Editing a nanobody against the toxin YoeB

A tryptophan on a strand of the target, surrounded by nanobody side chains, was the most distinctive residue of this site. The target was toxin YoeB from Candidatus Uhrbacteria, possibly a single domain of it. All structures and outcomes here were computed, so every statement about binding is a prediction from a modelled interface and not a measurement.

Target sequence: MPVTIWYAPEFKRDYKKLPDEVKEALKARGLLFQGHPFHPLLKTHKLAGALDGVFAFTVDFRHRVLFRFMGKDVVMLLRVGDHSVYRRR

Starting nanobody: QVQLQESGGGLVQPGGSLRLSCAASGFTFGSYYMYWVRQAPEKGLEWVSTINYGGDDTYYKDSVKGRFTVSRDNAKNTLYLQMNSLKPEDAAQYYCAKIKKPTFDLDGSNENLVYRGQGTQVTVSS

Co-folded model of the target and the binder:
């Protein structure tokens, strides 16, 4: 089932700072994610440690989205950015 | 069609408690996950809590976990939020919510994702 995507304020701020090329990649990957959150191309995986309960999917070679579930079919996008996004949470 | 009516808000001191209620109609209440969301002045709509169909699985925003308890009574088509240990940052208009059909729009706002009522104001005075 498609997921409903909720945006954290931090995600919106991260998104506004992205280069246009990355924003376009995110639009494409976000649509795929909405329909198939665990699609192989996204490399969606659960994080551990300080980010327990958080998941990540890939946007491009350098960029990831962090997210969590708000329920069965609703996710909150938390952060987007390069590999440093794992430390900023 | 979908109608949600929140109540139970008010003015409390820090550390105080309130219990919010939401009367639901126009849909089969027991067949849907239900949500509490809130909005402070000049801020976007913020998720607070989620509860599944039967009420046995609950989710909370980190900052309210341990202080707020969501519950539902499907026989009465009513959603509840018990709020304890209230802080000034909890002050907001509170809404119960039902998720609309999914859409994807990175430029959109969270307000477009839900059906909600008129809300009930929670004010925490210092």
């Amino acid at each position: 089932m498609p997921v409903t995507i909720w945006y954290a304020p931090e995600f919106k701020r991260d998104y506004k700072k992205l280069p246009d090329e990355v924003k376009e990649a995110l639009k494409a990957r976000g649509l795929l994610f909405q329909g198939h959150p665990f699609h192989p191309l996204l490399k969606t995986h659960k994080l551990a440690g300080a980010l327990d309960g958080v998941f990540a999917f890939t946007v491009d070679f350098r960029h990831r989205v962090l997210f969590r579930f708000m329920g069965k079919d609703v996710v909150m996008l938390l952060r987007v950015g390069d590999h440093s996004v794992y430390r900023r949470r | 069609q979908v109608q949600l009516q929140e109540s139970g808000g008010g003015l409390v001191q820090p550390g105080g408690s309130l219990r919010l209620s939401c009367a639901a109609s126009g849909f089969t209440f027991g067949s849907y996950y239900m949500y509490w969301v809130r909005q402070a002045p000049e801020k976007g709509l913020e998720w607070v809590s989620t509860i599944n169909y039967g009420g046995d699985d609950t989710y909370y925003k980190d900052s309210v976990k341990g202080r707020f308890t969501v519950s539902r009574d499907n026989a009465k088509n009513t959603l509840y939020l018990q709020m304890n240990s209230l802080k000034p940052e909890d002050a907001a208009q509170y809404y119960c919510a039902k998720i609309k059909k999914p859409t994807f729009d990175l430029d959109g706002s969270n307000e477009n994702l839900v059906y909600r009522g008129q809300g009930t104001q929670v004010t925490v005075s210092s």

At the start, target W6 lay against the binder's framework residues V37, L45 and W47 and its CDR3 residues N110, L113 and V114. The CDR3 loop also laid F104 and L106 against the target's helices, while T50 and Y59 of CDR2 met the strand carrying target M70. A script chose the edits, and each mutant was compared with the parent sequence, meaning the best design up to that point.

The first mutant carried Y33→S, Y53→E and D107→N, and it ranked higher. In CDR1, serine gave up the tyrosine's packing against target K72, while position 53 in CDR2 had no lasting contact in either form. In CDR3, D107 had grazed target K12, Y15 and K27, and N107 grazed only K12 and Y15. These contacts did not explain the gain. All three edits entered the parent sequence.

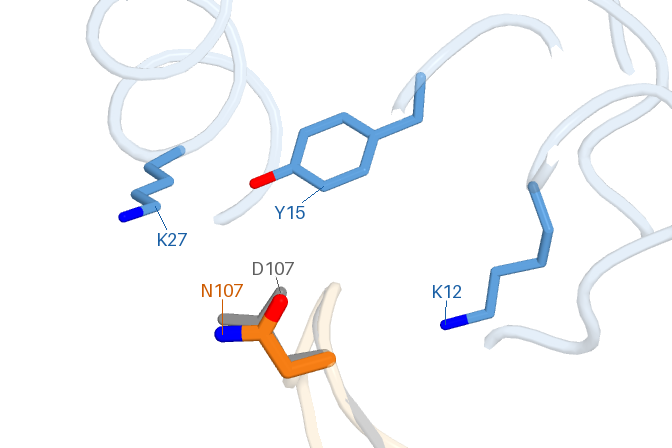
D107→N beside target K12, Y15 and K27, with the old side chain gray, the new one orange and target residues blue. The close-ups each come from a single predicted structure, whose polar contacts are dashed; the description keeps to bonds found in a majority of the models.

With Y35→F and N110→E, predicted binding was far weaker. Y35 in CDR1 had rested on target V74, and N110 had lain against target W6 while hydrogen bonding to the backbone of Y7. The mutant could not be placed reliably. Glutamate is longer than asparagine and lacks its hydrogen bond donor, a plausible cause, although the hydroxyl lost at 35 may also have mattered.

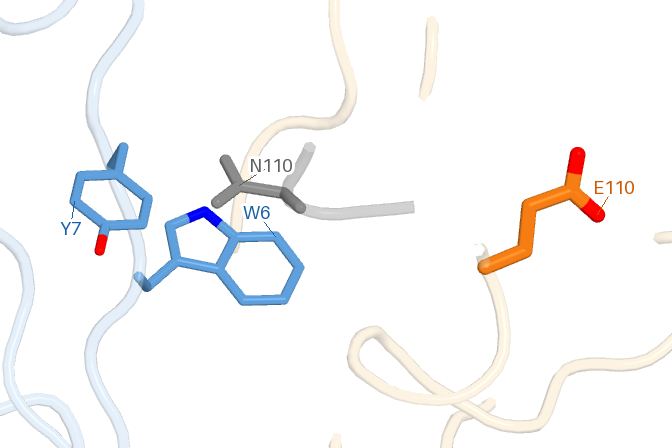
N110→E laid onto the parent's pose, with target W6 and Y7.

Combining Y35→L, G108→E and N110→V made the nanobody much less likely to bind, by the model. No dependable complex emerged to show what became of the parent's contacts, including the backbone hydrogen bond between G108 in CDR3 and target K12. Valine has no polar group to offer target Y7, and leucine lacks the ring that met target V74, so several losses may have added up.

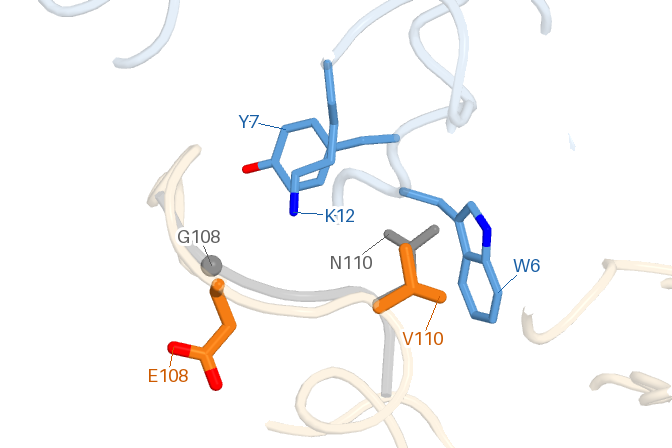
N110→V and G108→E near target W6, Y7 and K12.

The T50→I and F104→L mutant ranked far lower. T50 had hydrogen bonded to the backbone of target M70, and F104 had nestled among target I5, K27, G30, L31 and Q34. The new binding geometry was uncertain. Isoleucine has no hydroxyl and leucine covers less surface than phenylalanine, so either edit could have loosened the fit.

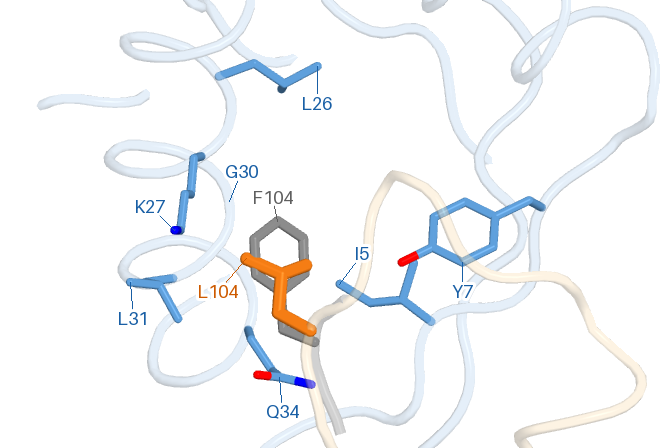
F104→L among target I5, Y7, L26, K27, G30, L31 and Q34.

Predicted affinity fell sharply with G108→L and N110→D. The parent's residues had held this stretch of CDR3 to target K12, W6 and Y7, whereas the mutant found no convincing position. Aspartate has nearly the shape of asparagine, but it is charged and its side chain cannot donate a hydrogen bond. Shape alone may therefore have been insufficient at 110.

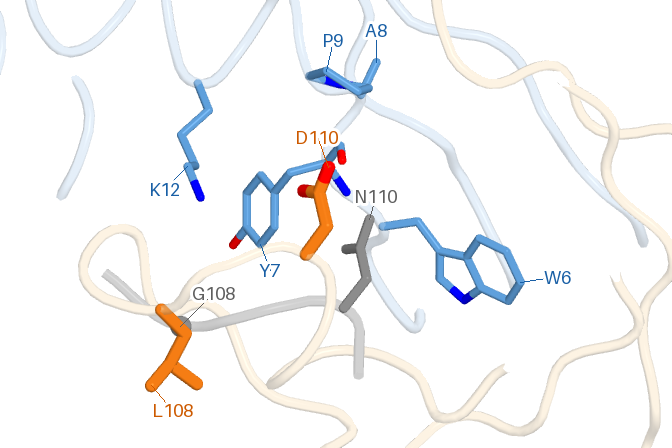
N110→D and G108→L with target W6, Y7, A8, P9 and K12.

N107→D, G108→L and N112→D together left predicted binding about the same, and the parent sequence was kept. L108 preserved the hydrogen bond to target K12, as a bond made by the backbone can when the side chain changes. D107 only brushed K12, and position 112 in CDR3 made no stable contact before or after. Since leucine was tolerated at 108 here, N110→D became the likelier cause of the preceding loss.

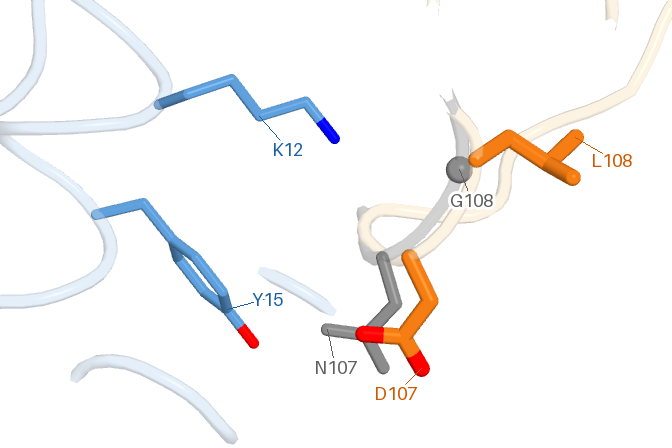
G108→L and N107→D beside target K12 and Y15.

A mutant bearing D105→Y and L113→H, both in CDR3, ranked far below the parent. The backbone of D105 had hydrogen bonded to target Y7, and L113 had leaned on target W6. With no trustworthy structure for the mutant, the cause could only be inferred: polar histidine may have suited the tryptophan less well, or the bulky tyrosine may have disturbed the loop.

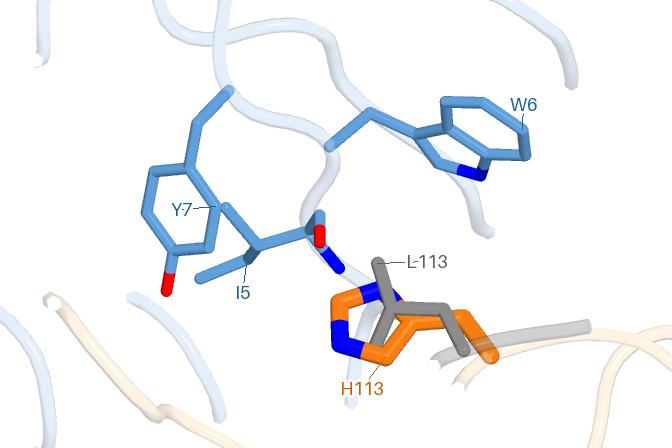
L113→H next to target I5, W6 and Y7.

After D57→Q, L106→Y and N110→Y, predicted binding was much weaker. D57 in CDR2 had no persistent contact, but L106 had fitted among target Y7, F11, Y15, L26 and K27, with its backbone bonded to K12. The model could not settle the mutant on the target. Tyrosine may have been too large for that mostly nonpolar pocket, or for the asparagine's place beside target W6.

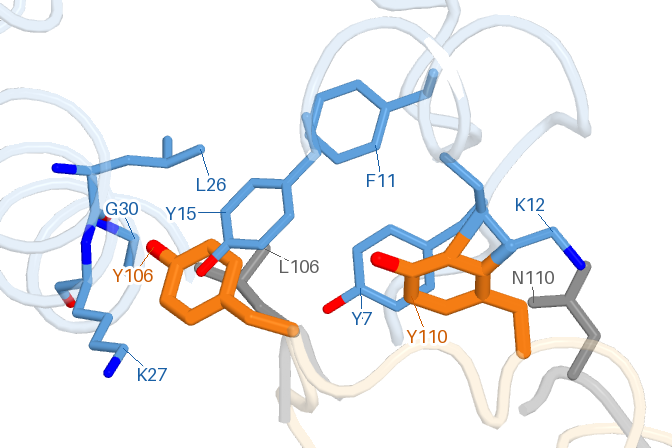
L106→Y and N110→Y with target Y7, F11, K12, Y15, L26, K27 and G30.

Pairing T50→F with L106→K brought a large fall in predicted affinity. No reliable complex was obtained. Lysine would put a charge into the leucine's hydrophobic pocket, close to target K27, which is also positive. Phenylalanine would add bulk at 50 and remove the hydroxyl that reached the backbone of target M70. Either could have accounted for the result.

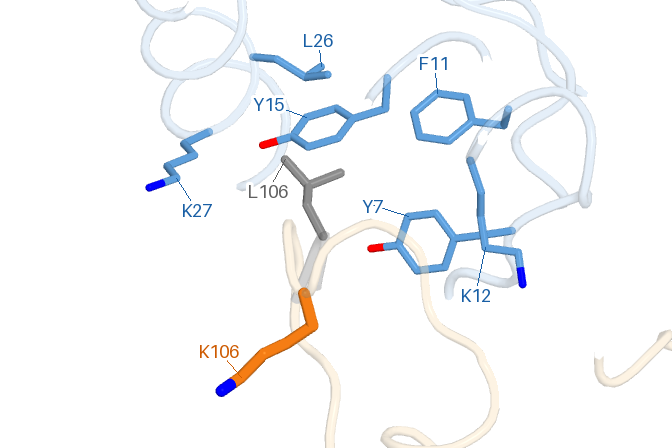
L106→K among target Y7, F11, K12, Y15, L26 and K27.

With Y59→K, G108→R and N110→H, the model rated binding far less likely. Y59 had covered target M70 and G71, and the other two positions had engaged target K12, W6 and Y7. Their new contacts could not be determined. Besides losing a ring and an amide, the binder gained positive charge near target R68 and K12, which may have repelled it.

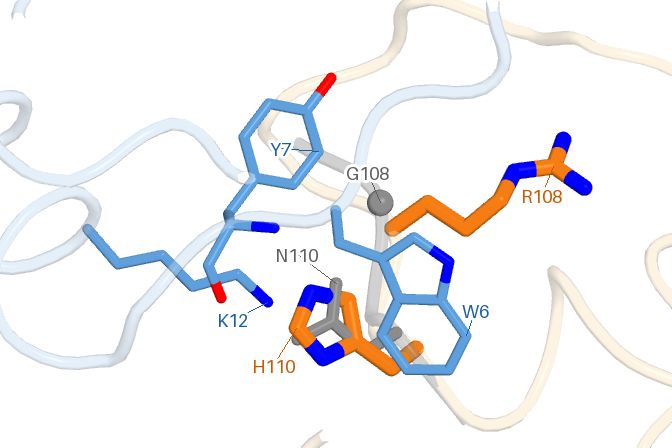
N110→H and G108→R near target W6, Y7 and K12.

Y59→V with F104→E ranked far lower. V59 only skimmed the target strand from R68 to G71, and of the phenylalanine's partners E104 kept just target L31. The unedited binder residue L106 also lost its packing on target F11 and Y15 and its backbone bond to K12. This suggested that replacing the ring at 104 with a charge had unseated the neighbouring loop, though the valine's share was not isolated.

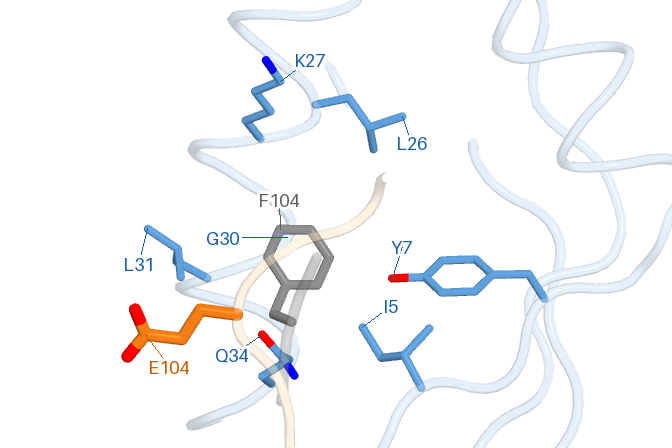
F104→E with target I5, Y7, L26, K27, G30, L31 and Q34.

Predicted binding weakened greatly with D57→Y and D105→G. Position 57 had lacked a regular partner, and D105 had bonded to target Y7 through its backbone, which glycine could also do. The old contacts thus offered little explanation, and the new ones were uncertain. Glycine may have made the loop between F104 and L106 too flexible.

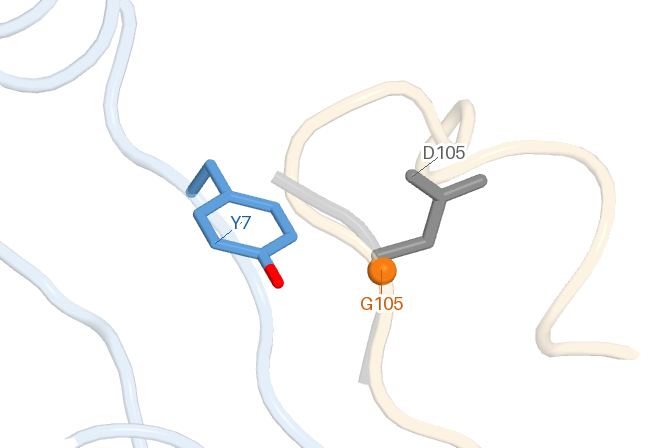
D105→G beside target Y7.

P102→A and N112→D raised predicted affinity by a large margin, and both joined the parent sequence. In CDR3, P102 had only brushed target V3, T4 and Q34, whereas A102 formed a backbone hydrogen bond to Q34. Binder F104 gained its own backbone bond to Q34, and W47 gained packing on target R68, although L106 lost its packing on target Y7. Unlike proline, alanine has a backbone NH and no ring to restrict the chain, which may have let the loop settle against the helix. D112 still made no lasting contact and had appeared earlier in a mutant with unchanged rank, so alanine was the likelier contributor, but it was not tested alone.

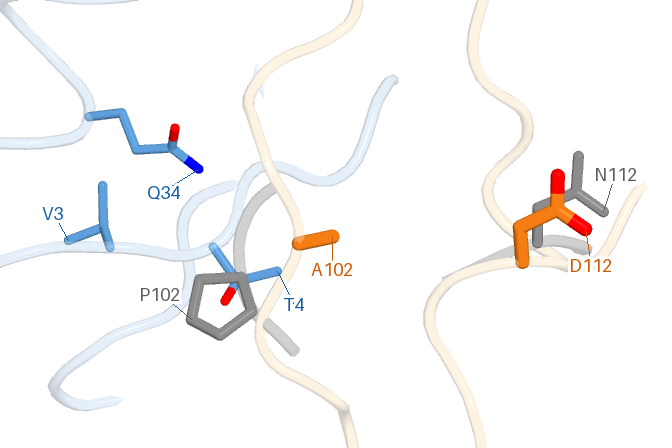
P102→A and N112→D with target V3, T4 and Q34.

Against this new parent sequence, Y59→L, F104→E and L106→I ranked lower. L59 kept target M70 but lost F69 and G71, and E104 packed only against target Y7 and Q34. I106 met target Y7, F11 and Y15 but no longer reached L26 and K27 or bonded to K12. Binder W47 also left target W6, and the backbone bonds from Y60 to target R68 and from A102 to target Q34 disappeared. A new salt bridge from binder E53 to target K72 apparently could not make up for these losses.

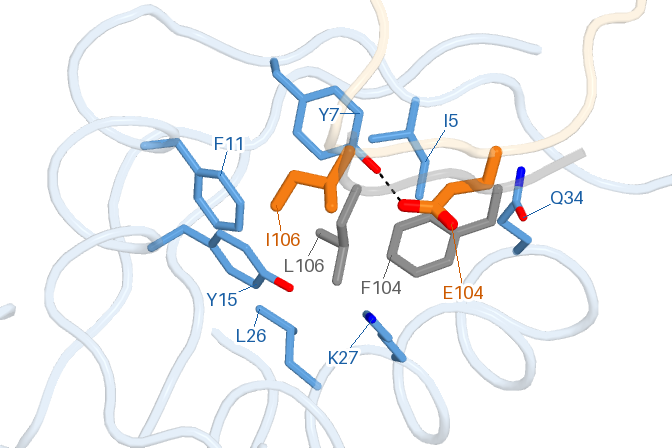
L106→I and F104→E among target I5, Y7, F11, Y15, L26, K27 and Q34.

The mutant with G108→L and N110→F was far less likely to bind, by the model. Its position was too uncertain to show whether the links to target K12, W6 and Y7 survived. Leucine had been tolerated at 108 in the earlier parent, so suspicion fell on phenylalanine, which might pack against a tryptophan but cannot replace an amide's hydrogen bond.

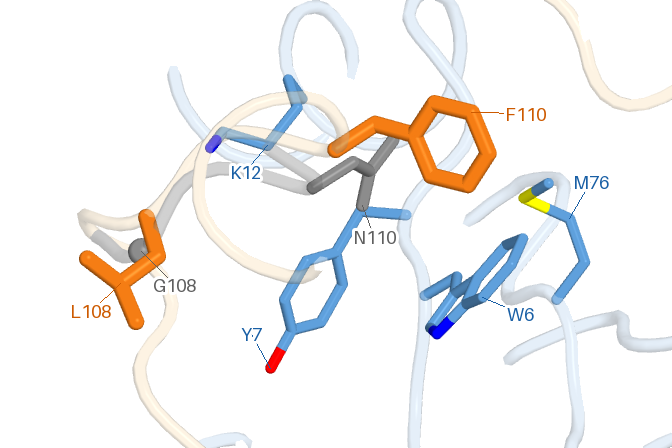
N110→F and G108→L near target W6, Y7, K12 and M76.

For Y59→G and L113→F, predicted affinity dropped steeply. Y59 had lain across target F69, M70 and G71, and L113 against target T4 and W6. The mutant had no well-defined placement. Glycine removed the whole side chain from one patch, while the larger, more rigid phenylalanine may have crowded the other.

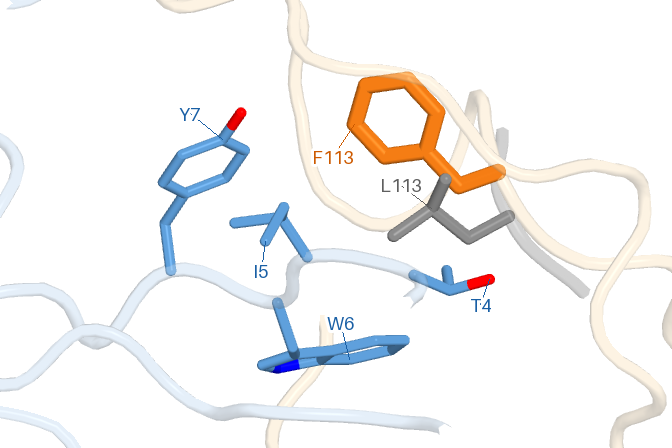
L113→F beside target T4, I5, W6 and Y7.

Y35→W and G108→D gave much weaker predicted binding. W35 kept target V74 and added W6 and M70, and D108 retained the backbone bond to target K12. Elsewhere in the binder, however, W47 lost target R68, L113 lost target T4, and F104 lost its backbone bond to target Q34. The larger ring may have shifted the whole interface, though the aspartate could also have contributed. Extra contacts at an edited position did not guarantee a higher rank.

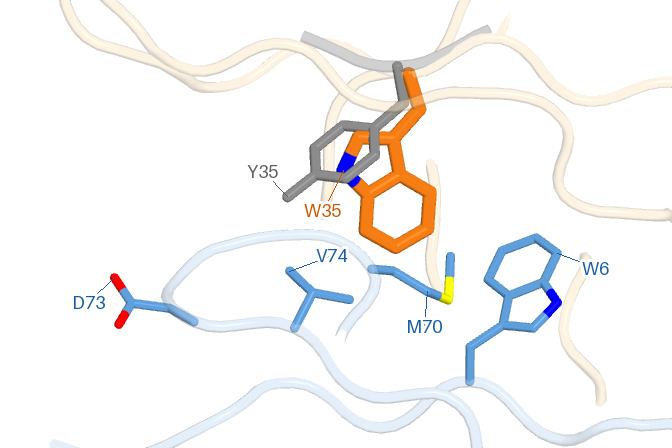
Y35→W with target W6, M70, D73 and V74.

A mutant combining T50→I, Y59→N and N110→H ranked far lower. It yielded no dependable arrangement with the target. The edits removed the hydroxyl that bonded to target M70, the ring that covered target F69 to G71, and the amide beside target W6 and Y7. The CDR2 and CDR3 footholds may therefore have weakened together.

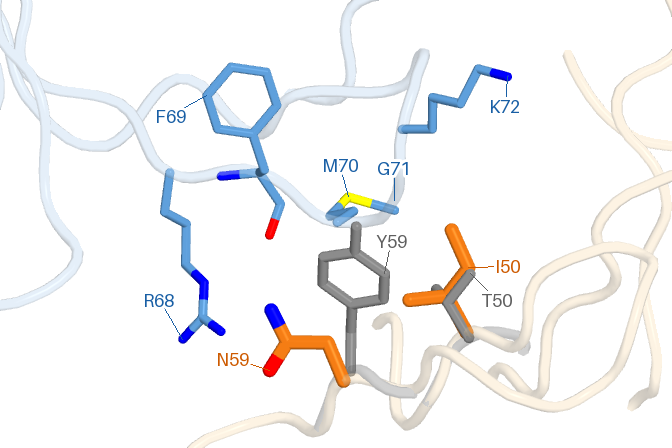
Y59→N and T50→I laid onto the parent's pose, with target R68, F69, M70, G71 and K72.

With Y59→V, F104→Q and L113→T, predicted affinity fell a long way. V59 merely grazed target F69 and G71, as Q104 did target Y7 and Q34. Binder W47 lost target M76, and A102 lost its bond to Q34. T113 kept target T4 and hydrogen bonded to W6, while binder E53 formed a salt bridge with target K72 and L106 regained target Y7. These gains seemed too small to offset the missing aromatic packing.

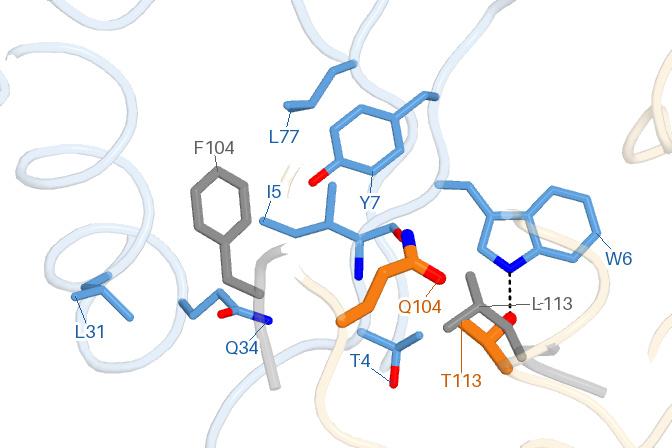
F104→Q and L113→T with target T4, I5, W6, Y7, L31, Q34 and L77.

The best design overall carried Y33→S, Y53→E, P102→A, D107→N and N112→D. It ranked far higher than the starting nanobody, and its interface was predicted with confidence.

Final nanobody: QVQLQESGGGLVQPGGSLRLSCAASGFTFGSYSMYWVRQAPEKGLEWVSTINEGGDDTYYKDSVKGRFTVSRDNAKNTLYLQMNSLKPEDAAQYYCAKIKKATFDLNGSNEDLVYRGQGTQVTVSS

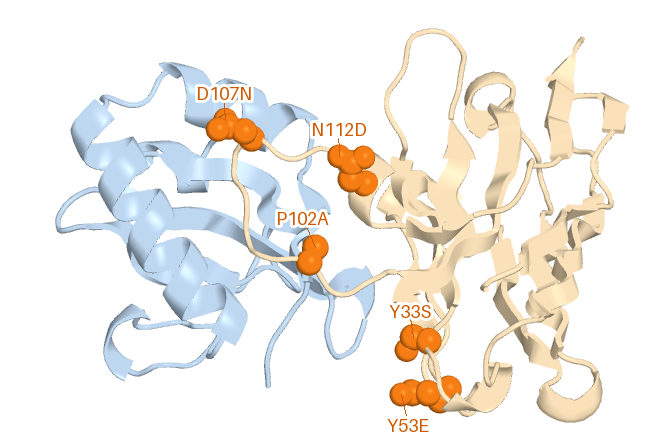
The whole final complex, with the target pale blue, the binder pale orange and side chains that differ from the start as orange spheres.

For this target, the predictions favored a binder that enclosed target W6 with largely nonpolar side chains, namely V37, L45, W47, I99, L113 and V114, with Y35 nearby on target V74. They favored an aromatic ring at binder position 104 against the helix bearing target G30 and L31, leucine at 106 in the pocket by target F11 and Y15, and tyrosine at 59 across target F69 to G71. Small, neutral polar side chains, T50 and N110, supplied hydrogen bonds to the target backbone, and binder D62 paired with target R68. The highest-ranked loop had alanine at 102 and bonded to target Q34 through its own backbone.

The predictions disfavored mutants that put a charge at binder position 104 or 106, removed the ring at 59 or 104, or replaced Y35, T50, D105, L106, N110 or L113. Because edits always came in groups, these are inferences about individual positions. The mutants that ranked higher changed residues at the edge of the interface or outside it, and left its central side chains in place.